The target is a winged helix-turn-helix transcriptional regulator from Haloarculaceae, possibly just one domain of the protein.

Target sequence: MSVKQSSISSEWSYENIISLFRKSDEPVLTAPEVADVFGVSTQAANYRLKNLIDRGELKRKQVGGAAVVYWIPRT

The binder is an antibody Fv, numbered sequentially along each chain.

Starting design: VH: QVQLVQSGSEVKKPGASVTVSCKASGYTFTDDDMHWVRQAPGQGLEWIGWIRPSRGITNYGQKFEDRVSMTRETSISTAYMELRSLRSDDTAVYYCLTDHYEDGYSVFYWGQGTLVTVSS VL: DIQMTQSPSTLSASVGDRVTITCRASQTISDYLAWYQQKPGKAPNILIYKASTLFNGVPARFSGGGSGTEFTLTISGLQPDDFATYYCQQDVDDPLTFGQGTKVEIK

Modelled complex:
Amino acid sequence: MSVKQSSISSEWSYENIISLFRKSDEPVLTAPEVADVFGVSTQAANYRLKNLIDRGELKRKQVGGAAVVYWIPRT
Amino acid sequence: QVQLVQSGSEVKKPGASVTVSCKASGYTFTDDDMHWVRQAPGQGLEWIGWIRPSRGITNYGQKFEDRVSMTRETSISTAYMELRSLRSDDTAVYYCLTDHYEDGYSVFYWGQGTLVTVSS
Amino acid sequence: DIQMTQSPSTLSASVGDRVTITCRASQTISDYLAWYQQKPGKAPNILIYKASTLFNGVPARFSGGGSGTEFTLTISGLQPDDFATYYCQQDVDDPLTFGQGTKVEIK
């Protein structure tokens, strides 16, 4: 498998998605922003973000038509 | 009301290239990923890759990675797929699909298809 | 890659029949499963998304079921317009993958 320009350390995993949220300078992220970091489609990102919501590891809020933001909940 | 209109059919010789265009309307072009899929005569559906029109980011299927280029022109809401070094087994109908949200899920709307015939 | 396997590949039926097509995913896709109908010379048209939600304008004789790895498309009271090829599709991971198709033919 070719991993040319995409061979950065970030593997497409739930752990790395959460790590992105913890390391981000932004208080919230959108699905397209997550997708951009990992080089995946928006629907692939949406699926995993929903699973993280279901696990209680993220929260979400709809802030416009299709616009949704995600963040790590305060404990 | 989402509509994808593709360019007309093409006849090509082996070794040539083809570019298929896909003009979008009825939604904000830069909001949705655009996928490309093909279907050889009498065969199933094969994914080629996607482009994110807002930033021009692409992801190509491994089979096509070194022969395909996807681009877009946002000012006219049009995506393009170029397939190079054509072979006879590239004869297929090529479809664009927009990844559009409905009820919190992705729903794909399809262009009408573009027949590309590769023959000696 | 997530493999999608449909059965049967071909199905012969008569108008008025109840037909069922199955789709199996190689790993869980929750309910992120769509069904499409394709007629010769035409692009596929969405019938069902979210495994069981009918897309607007799709006749009520179409229904979807299942979750996880096993899914069904059922046509209750087959009509002449329903003789076509049907595909399932997952959208949980890249690449987008489709079942190989089920052709529904006149008996």
């Amino acid at each position: 498998m070719s991993v040319k320009q995409s061979s950065i350390s970030s593997e497409w995993s739930y752990e790395n998605i959460i790590s992105l949220f913890r390391k981000s300078d932004e208080p919230v992220l959108t699905a397209p922003e997550v997708a951009d970091v990992f080089g995946v489609s928006t629907q692939a990102a949406n699926y995993r973000l929903k699973n993280l919501i279901d696990r209680g590891e993220l929260k979400r809020k709809q802030v416009g038509g299709a616009a949704v933001v995600y963040w790590i909940p305060r404990t | 009301q989402v509509q994808l209109v593709q360019s007309g059919s093409e006849v090509k010789k082996p070794g040539a290239s083809v570019t298929v265009s896909c003009k979008a309307s009825g939604y904000t072009f830069t909001d949705d990923d655009m996928h490309w899929v093909r279907q050889a005569p009498g065969q199933g559906l094969e994914w080629i890759g996607w482009i994110r029109p807002s930033r021009g980011i692409t992801n190509y299927g491994q089979k096509f990675e070194d022969r395909v280029s996807m681009t877009r022109e946002t000012s006219i809401s049009t995506a393009y797929m170029e397939l190079r070094s054509l072979r006879s087994d590239d004869t297929a109908v090529y479809y664009c699909l927009t990844d559009h949200y409905e009820d919190g899920y992705s729903v794909f709307y399809w262009g009408q298809g573009t027949l590309v015939t590769v023959s000696s | 890659d997530i493999q999608m396997t449909q059965s049967p590949s071909t199905l012969s039926a008569s108008v008025g029949d109840r037909v069922t097509i199955t789709c199996r995913a190689s790993q869980t896709i929750s309910d992120y499963l769509a069904w499409y109908q394709q007629k010769p010379g035409k692009a596929p048209n969405i019938l069902i998304y979210k495994a069981s939600t009918l897309f607007n304008g799709v006749p009520a004789r179409f229904s979807g079921g299942g979750s996880g790895t096993e899914f069904t498309l059922t046509i209750s009271g087959l009509q002449p317009d329903d003789f076509a090829t049907y595909y399932c599709q997952q959208d949980v991971d890249d690449p987008l993958t489709f079942g190989q198709g089920t052709k529904v033919e006149i008996k």

The site centers on the target's helices around D36 and Y47 and the loop between them, G39 to S41, with strands nearby. Binder residues are marked heavy-chain or light-chain, and unmarked residues belong to the target. All structures and binding changes here are computed predictions, not measurements.

## Variant 1

Heavy-chain R52, in CDR-H2, forms a salt bridge with D36 and hydrogen bonds with T42 and the V40 backbone. What does R52V do?

Result: The variant ranks far worse, and the model cannot place it reliably. Valine is probably too short and nonpolar to serve these partners.

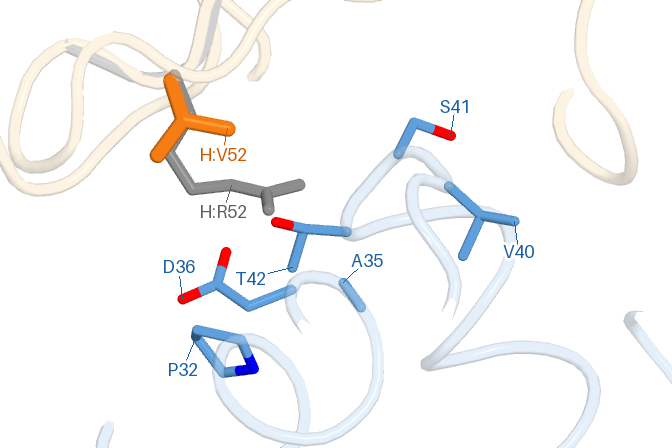
Heavy-chain R52V is overlaid on the starting pose near D36, V40 and T42, with the old side chain gray, the new one orange and target residues blue. In every panel, a dashed line is a polar contact in that particular model; the text follows the consensus of the predictions, so the two can differ.

## Variant 2

Heavy-chain R52F comes with light-chain D91H, V92M and D94T in CDR-L3. Light-chain D91 grazes Q43, V92 rests against Y47, and D94 hydrogen-bonds to S41. How does the set fare?

Result: It ranks far lower, with no dependable binding geometry. Phenylalanine cannot make arginine's polar bonds, but any of the edits could be responsible.

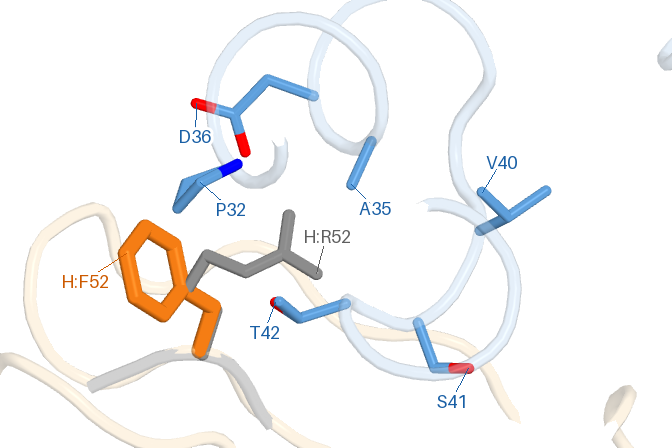
Heavy-chain R52F is overlaid on the starting pose beside D36, V40 and T42.

## Variant 3

What happens when heavy-chain R52K puts lysine in the place facing D36, V40 and T42?

Result: This design is predicted to bind better and becomes the running best. Lysine keeps the V40 backbone bond and lies against A35, giving up the D36 and T42 bonds, while heavy-chain Y101 gains contact with T42. A slimmer, flexible hydrogen-bond donor may fit here more easily.

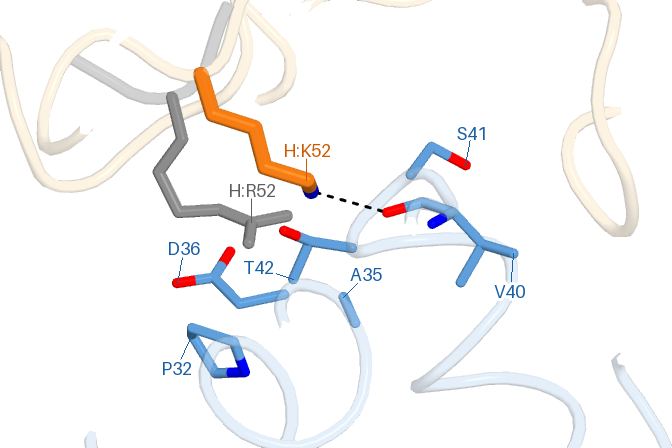
Heavy-chain R52K is shown with A35, D36, V40 and T42.

## Variant 4

Light-chain V92 sits against the ring of Y47. What is the effect of adding a carbon with V92I?

Result: The ranking is far worse, and the predicted complex is uncertain. The contacts do not explain so large a loss from so small a change.

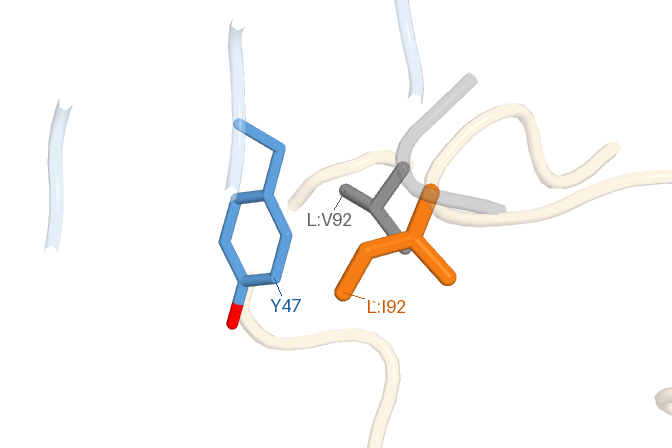
Light-chain V92I is shown next to Y47.

## Variant 5

Heavy-chain G104, in CDR-H3, has no consistent contact with the target. How does G104Y compare?

Result: It ranks about the same, so glycine stays. Tyrosine reaches R60 and hydrogen-bonds to Q62, and light-chain D91 gains a bond to Q43. However, heavy-chain Y101 loses its hold on T42 and Q43, so gains and losses may cancel.

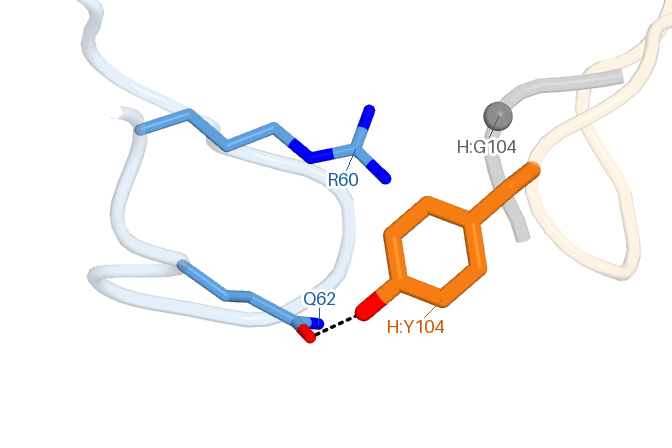
Heavy-chain G104Y appears with R60 and Q62.

## Variant 6

Heavy-chain R55, in CDR-H2, forms a salt bridge with D36. What follows from R55Y?

Result: Predicted binding is worse. Tyrosine only brushes D36, and heavy-chain K52 takes over the salt bridge. The acidic residue seems better served by a positive charge at heavy-chain position 55.

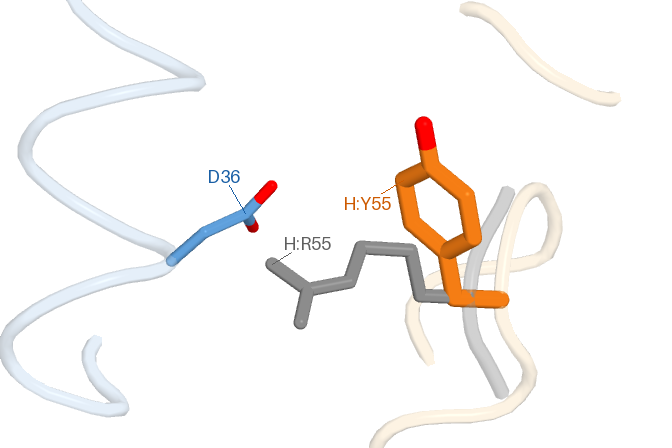
Heavy-chain R55Y is drawn beside D36.

## Variant 7

Light-chain D94 hydrogen-bonds to both the side chain and backbone of S41. What does D94S do?

Result: The design ranks far lower and has no reliable placement. Serine is polar, but it probably lacks the reach and the carboxylate oxygens needed to hold S41 this way.

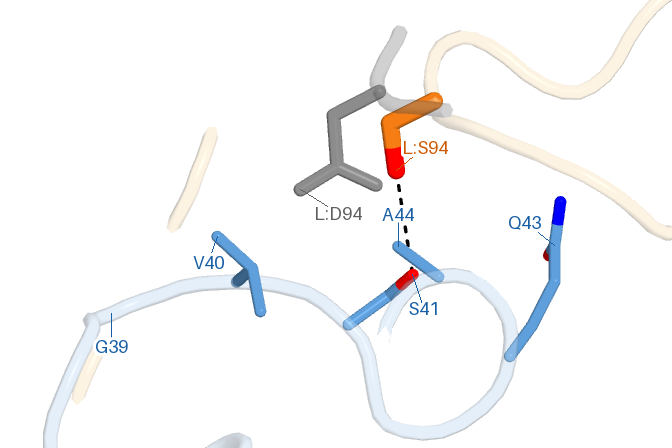
Light-chain D94S is shown with V40, S41 and Q43.

## Variant 8

Light-chain V92H puts a polar ring where valine meets Y47. How does it rank?

Result: It ranks far worse, leaving the model unsure where the antibody sits. Histidine may suit this nonpolar contact poorly, though polarity cannot explain the similar outcome with isoleucine.

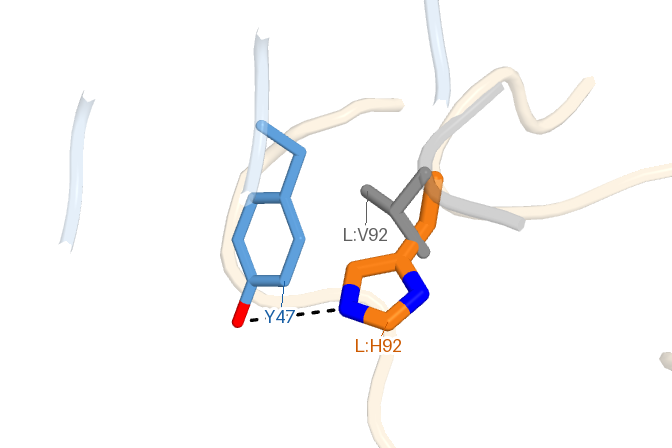
Light-chain V92H appears beside Y47.

## Variant 9

The edits are heavy-chain D32E, K52R, I57K and Y101D. On that chain, D32 has no regular partner, K52 meets A35 and V40, and I57 leans on D36. Heavy-chain Y101 lies along T42, Q43 and N46, hydrogen-bonding to N46 and the Q43 backbone. What is their joint effect?

Result: Together they rank worse. Heavy-chain R52 regains its D36 and T42 bonds and K57 bonds to the D36 backbone, but E32 and D101 make no lasting contact. Disengaging position 101 or restoring arginine could each contribute.

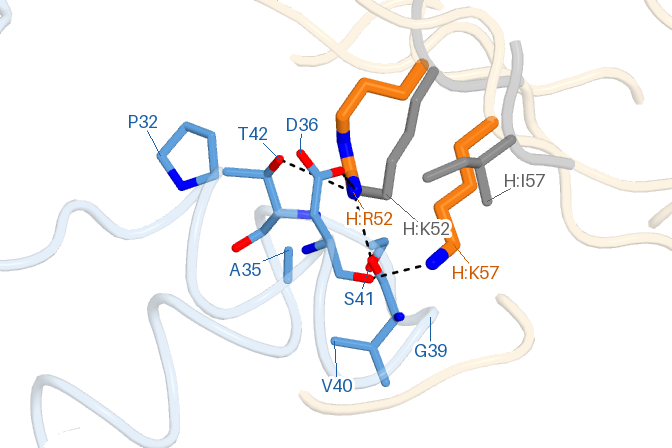
Heavy-chain K52R and I57K are shown with A35, D36, V40 and T42.

## Variant 10

Heavy-chain Y101N shrinks the CDR-H3 side chain that spans T42, Q43 and N46. What happens?

Result: The variant is predicted to bind far better and is the new running best. Asparagine itself only skims Q43 and N46, but Q43 gains hydrogen bonds from the heavy-chain G104 backbone and from light-chain D91. Removing the ring probably lets both loops close around Q43. Aspartate is similar in size but charged, and its accompanying edits prevent a direct comparison.

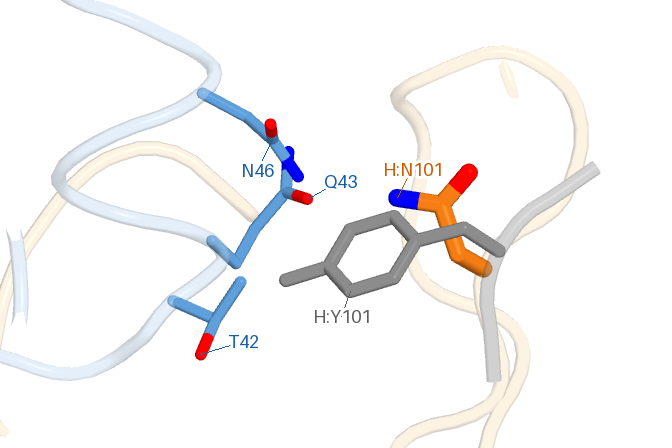
Heavy-chain Y101N is drawn with T42, Q43 and N46.

## Variant 11

With heavy-chain N101 in place, light-chain V92 still contacts Y47. How does V92I fare in this setting?

Result: Again it ranks far lower, with an uncertain complex. The change in CDR-H3 is not enough to accommodate isoleucine.

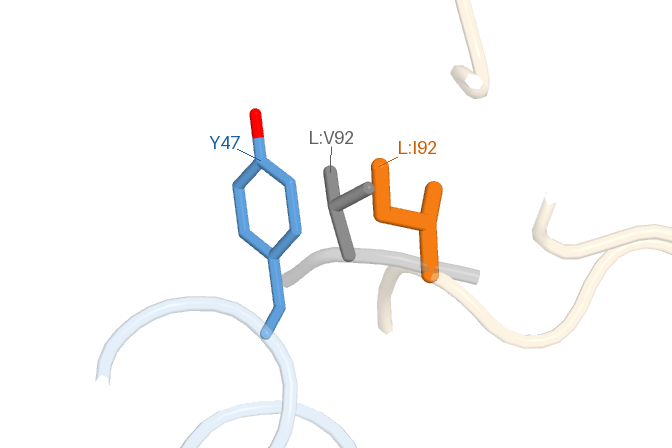
Light-chain V92I is drawn against Y47.

## Variant 12

Heavy-chain H100K joins light-chain D91G, V92I and P95L. Light-chain D91 hydrogen-bonds to Q43 and V92 touches Y47, while heavy-chain H100 and light-chain P95 have no stable target contacts. What does the combination do?

Result: It ranks higher, and all four edits enter the running best. The antibody shifts on the target. Light-chain I92 settles against Y47, G91 retains only a light touch on Q43, and the L95 backbone bonds to Q43. Heavy-chain N101 gains a bond to N46, K100 stays unengaged, and some bonds to T42 are lost.

Adding glycine and removing proline may loosen CDR-L3 enough to accept isoleucine, although no single edit can take the credit.

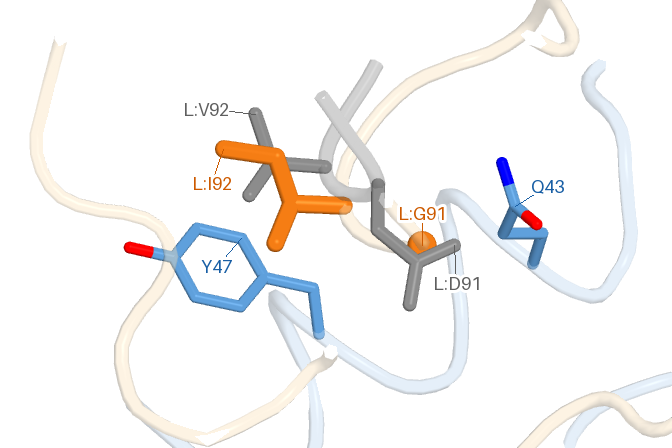
Light-chain V92I and D91G are shown with Q43 and Y47.

## Variant 13

Heavy-chain D99N, N101L and Y105I accompany light-chain D93L. Heavy-chain N101 bonds to N46, D99 grazes T42 and Q43, and Y105 grazes N46. The light-chain D93 backbone bonds to Q43. How does this variant compare?

Result: Its predicted binding is far worse. Heavy-chain L101 trades the N46 bond for contact with P32, while N99 and I105 remain marginal and light-chain L93 keeps the backbone bond. The links from heavy-chain R55 to D36 and D103 to A66 also disappear. Lost polar contacts are a plausible cause, but the edits cannot be separated.

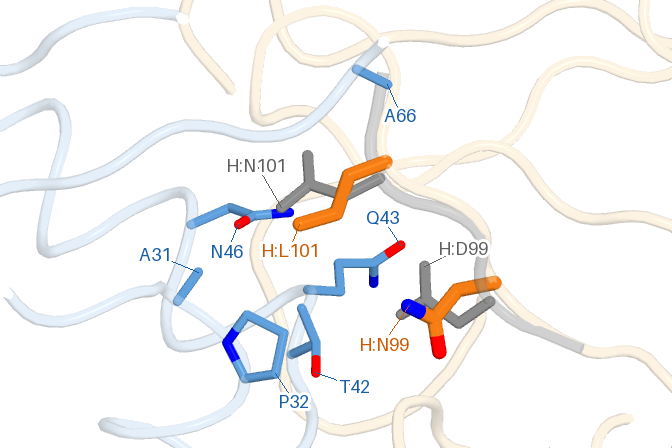
Heavy-chain N101L and D99N appear with P32, T42, Q43 and N46.

## Variant 14

Heavy-chain W50V, T58S and G104Q come with light-chain L95G. Heavy-chain W50 covers G39, V40 and S41, T58 has no steady partner, and G104 lightly contacts N46 and the region from R60 to Y70. Light-chain L95 bonds to Q43 through its backbone. What is the outcome?

Result: The set ranks far worse. Heavy-chain V50 no longer reaches the loop, and light-chain G95 loses the Q43 bond. Heavy-chain Q104 engages N46, A66 and V68, and S58 bonds to the target's N-terminal tail, but the R55–D36 and D103–R60 salt bridges break. Losing tryptophan's broad surface may matter, though it is not tested alone.

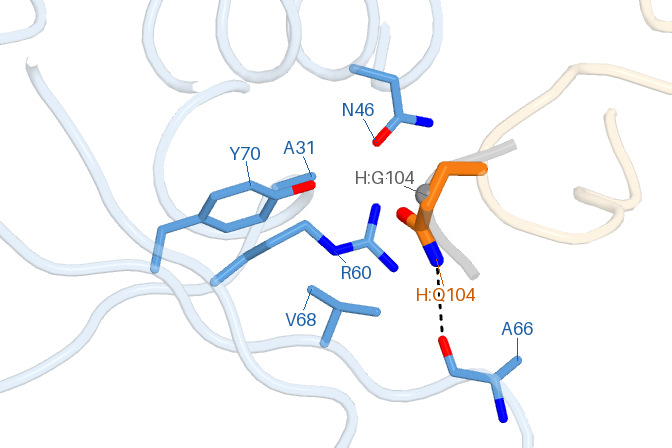
Heavy-chain G104Q is shown with N46, R60, A66 and V68.

## Variant 15

The edits are heavy-chain G56S, T58Y, N59L and G104S. Of the old residues, only heavy-chain G104 touches the target, and only lightly. How do they rank together?

Result: They rank lower. Heavy-chain S104 hydrogen-bonds to N46, R60 and Y70, L59 and Y58 reach the N-terminal tail, and S56 finds no partner. Meanwhile, heavy-chain W50 loses G39, D103 loses A66, and S106 loses Q43. The new contacts apparently fail to repay the disruption of existing ones.

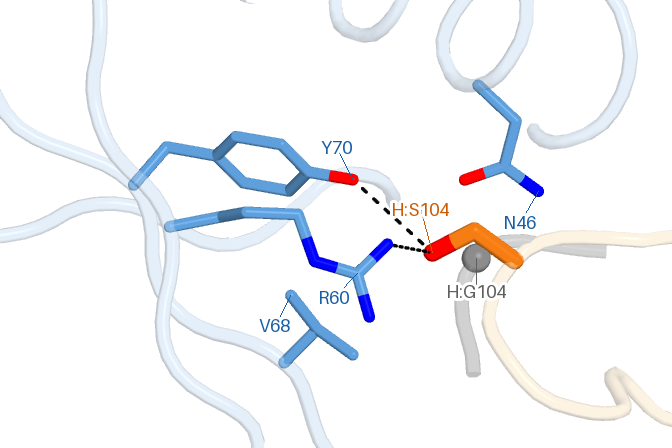
Heavy-chain G104S is drawn with N46, R60 and Y70.

## Variant 16

Light-chain G91 makes only slight contact with Q43. What does G91L do?

Result: It is predicted to bind worse. Leucine presses against Q43, but heavy-chain S106 loses its N46 bond, and the D36 salt bridge passes from heavy-chain R55 to K52. Bulk beside Q43 probably nudges the rest of the interface out of line.

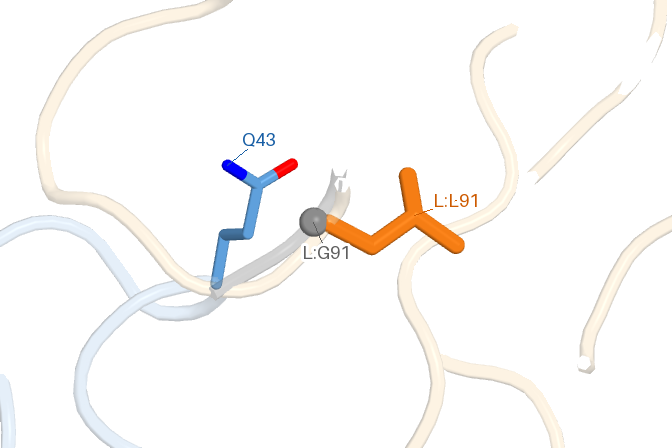
Light-chain G91L appears beside Q43.

## Variant 17

Light-chain L95 hydrogen-bonds to Q43 through its backbone. What is the effect of L95Y?

Result: The ranking is essentially unchanged, and leucine stays. Tyrosine keeps the same bond, suggesting that the backbone matters more here than the choice between these large side chains.

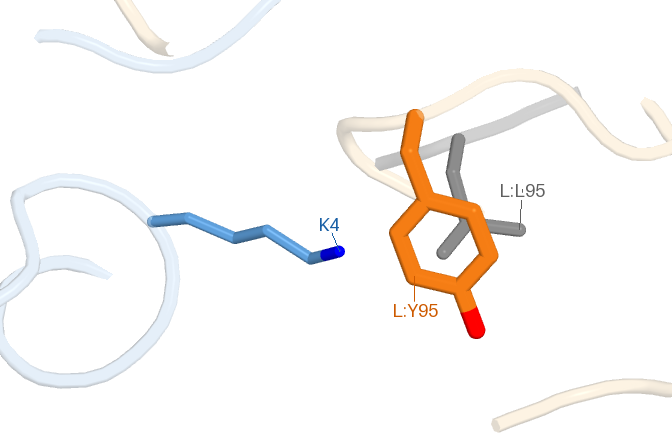
Light-chain L95Y is shown with K4.

## Variant 18

Heavy-chain K52 now lies against A35, D36 and V40 and bonds to the V40 backbone. How does K52R fare by itself?

Result: It ranks worse. Arginine keeps the V40 bond and forms a salt bridge with D36, and heavy-chain D33 regains a bond to T42. However, heavy-chain N101 loses its N46 bond and D103 loses backbone bonds to R60 and A66. The bulkier side chain may shift the antibody at the expense of CDR-H3.

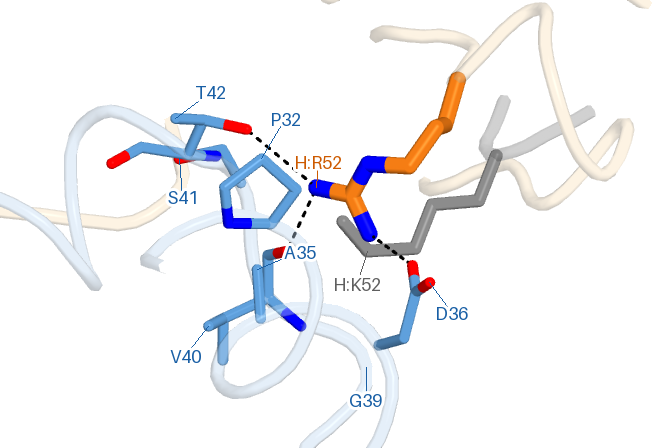
Heavy-chain K52R is shown with A35, D36, V40 and T42.

## The overall best

Variant 12 is the best design, ranking far better than the start with a confidently modelled interface. It carries heavy-chain R52K, H100K and Y101N and light-chain D91G, V92I and P95L.

Final design: VH: QVQLVQSGSEVKKPGASVTVSCKASGYTFTDDDMHWVRQAPGQGLEWIGWIKPSRGITNYGQKFEDRVSMTRETSISTAYMELRSLRSDDTAVYYCLTDKNEDGYSVFYWGQGTLVTVSS VL: DIQMTQSPSTLSASVGDRVTITCRASQTISDYLAWYQQKPGKAPNILIYKASTLFNGVPARFSGGGSGTEFTLTISGLQPDDFATYYCQQGIDDLLTFGQGTKVEIK

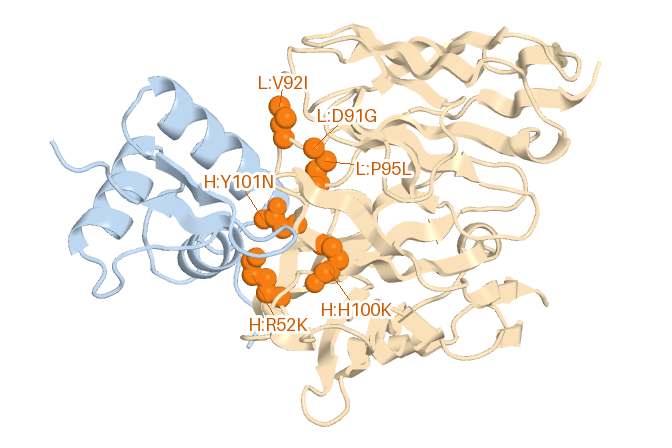
The whole final complex shows the target in pale blue, the binder in pale orange and side chains that differ from the start as orange spheres.

## What this target wants

Around the target's G39–S41 loop, the predictions favor lysine at heavy-chain 52 to bond to the V40 backbone and aspartate at light-chain 94 to hold S41. Heavy-chain R55 supplies the positive charge for D36. Heavy-chain W50 covers the loop and D33 bonds to the T42 backbone, though neither is tested alone.

Near Q43 and N46, the predictions favor room and polar partners. That means a small, neutral asparagine at heavy-chain 101, glycine over leucine at light-chain 91, and backbone bonds from light-chain 93 and 95. Heavy-chain S106 and light-chain Q89 add hydrogen bonds here, while heavy-chain D103 pairs with R60.

Y47 is met by light-chain Y32 and a branched nonpolar residue at light-chain 92, where isoleucine is tolerated only alongside its companion edits.

The predictions argue against nonpolar residues at heavy-chain 52, tyrosine at heavy-chain 55, serine at light-chain 94, isolated swaps of light-chain V92, and bulk crowding Q43. They also give no advantage to added contacts, such as those from heavy-chain 104, that come at the cost of existing ones.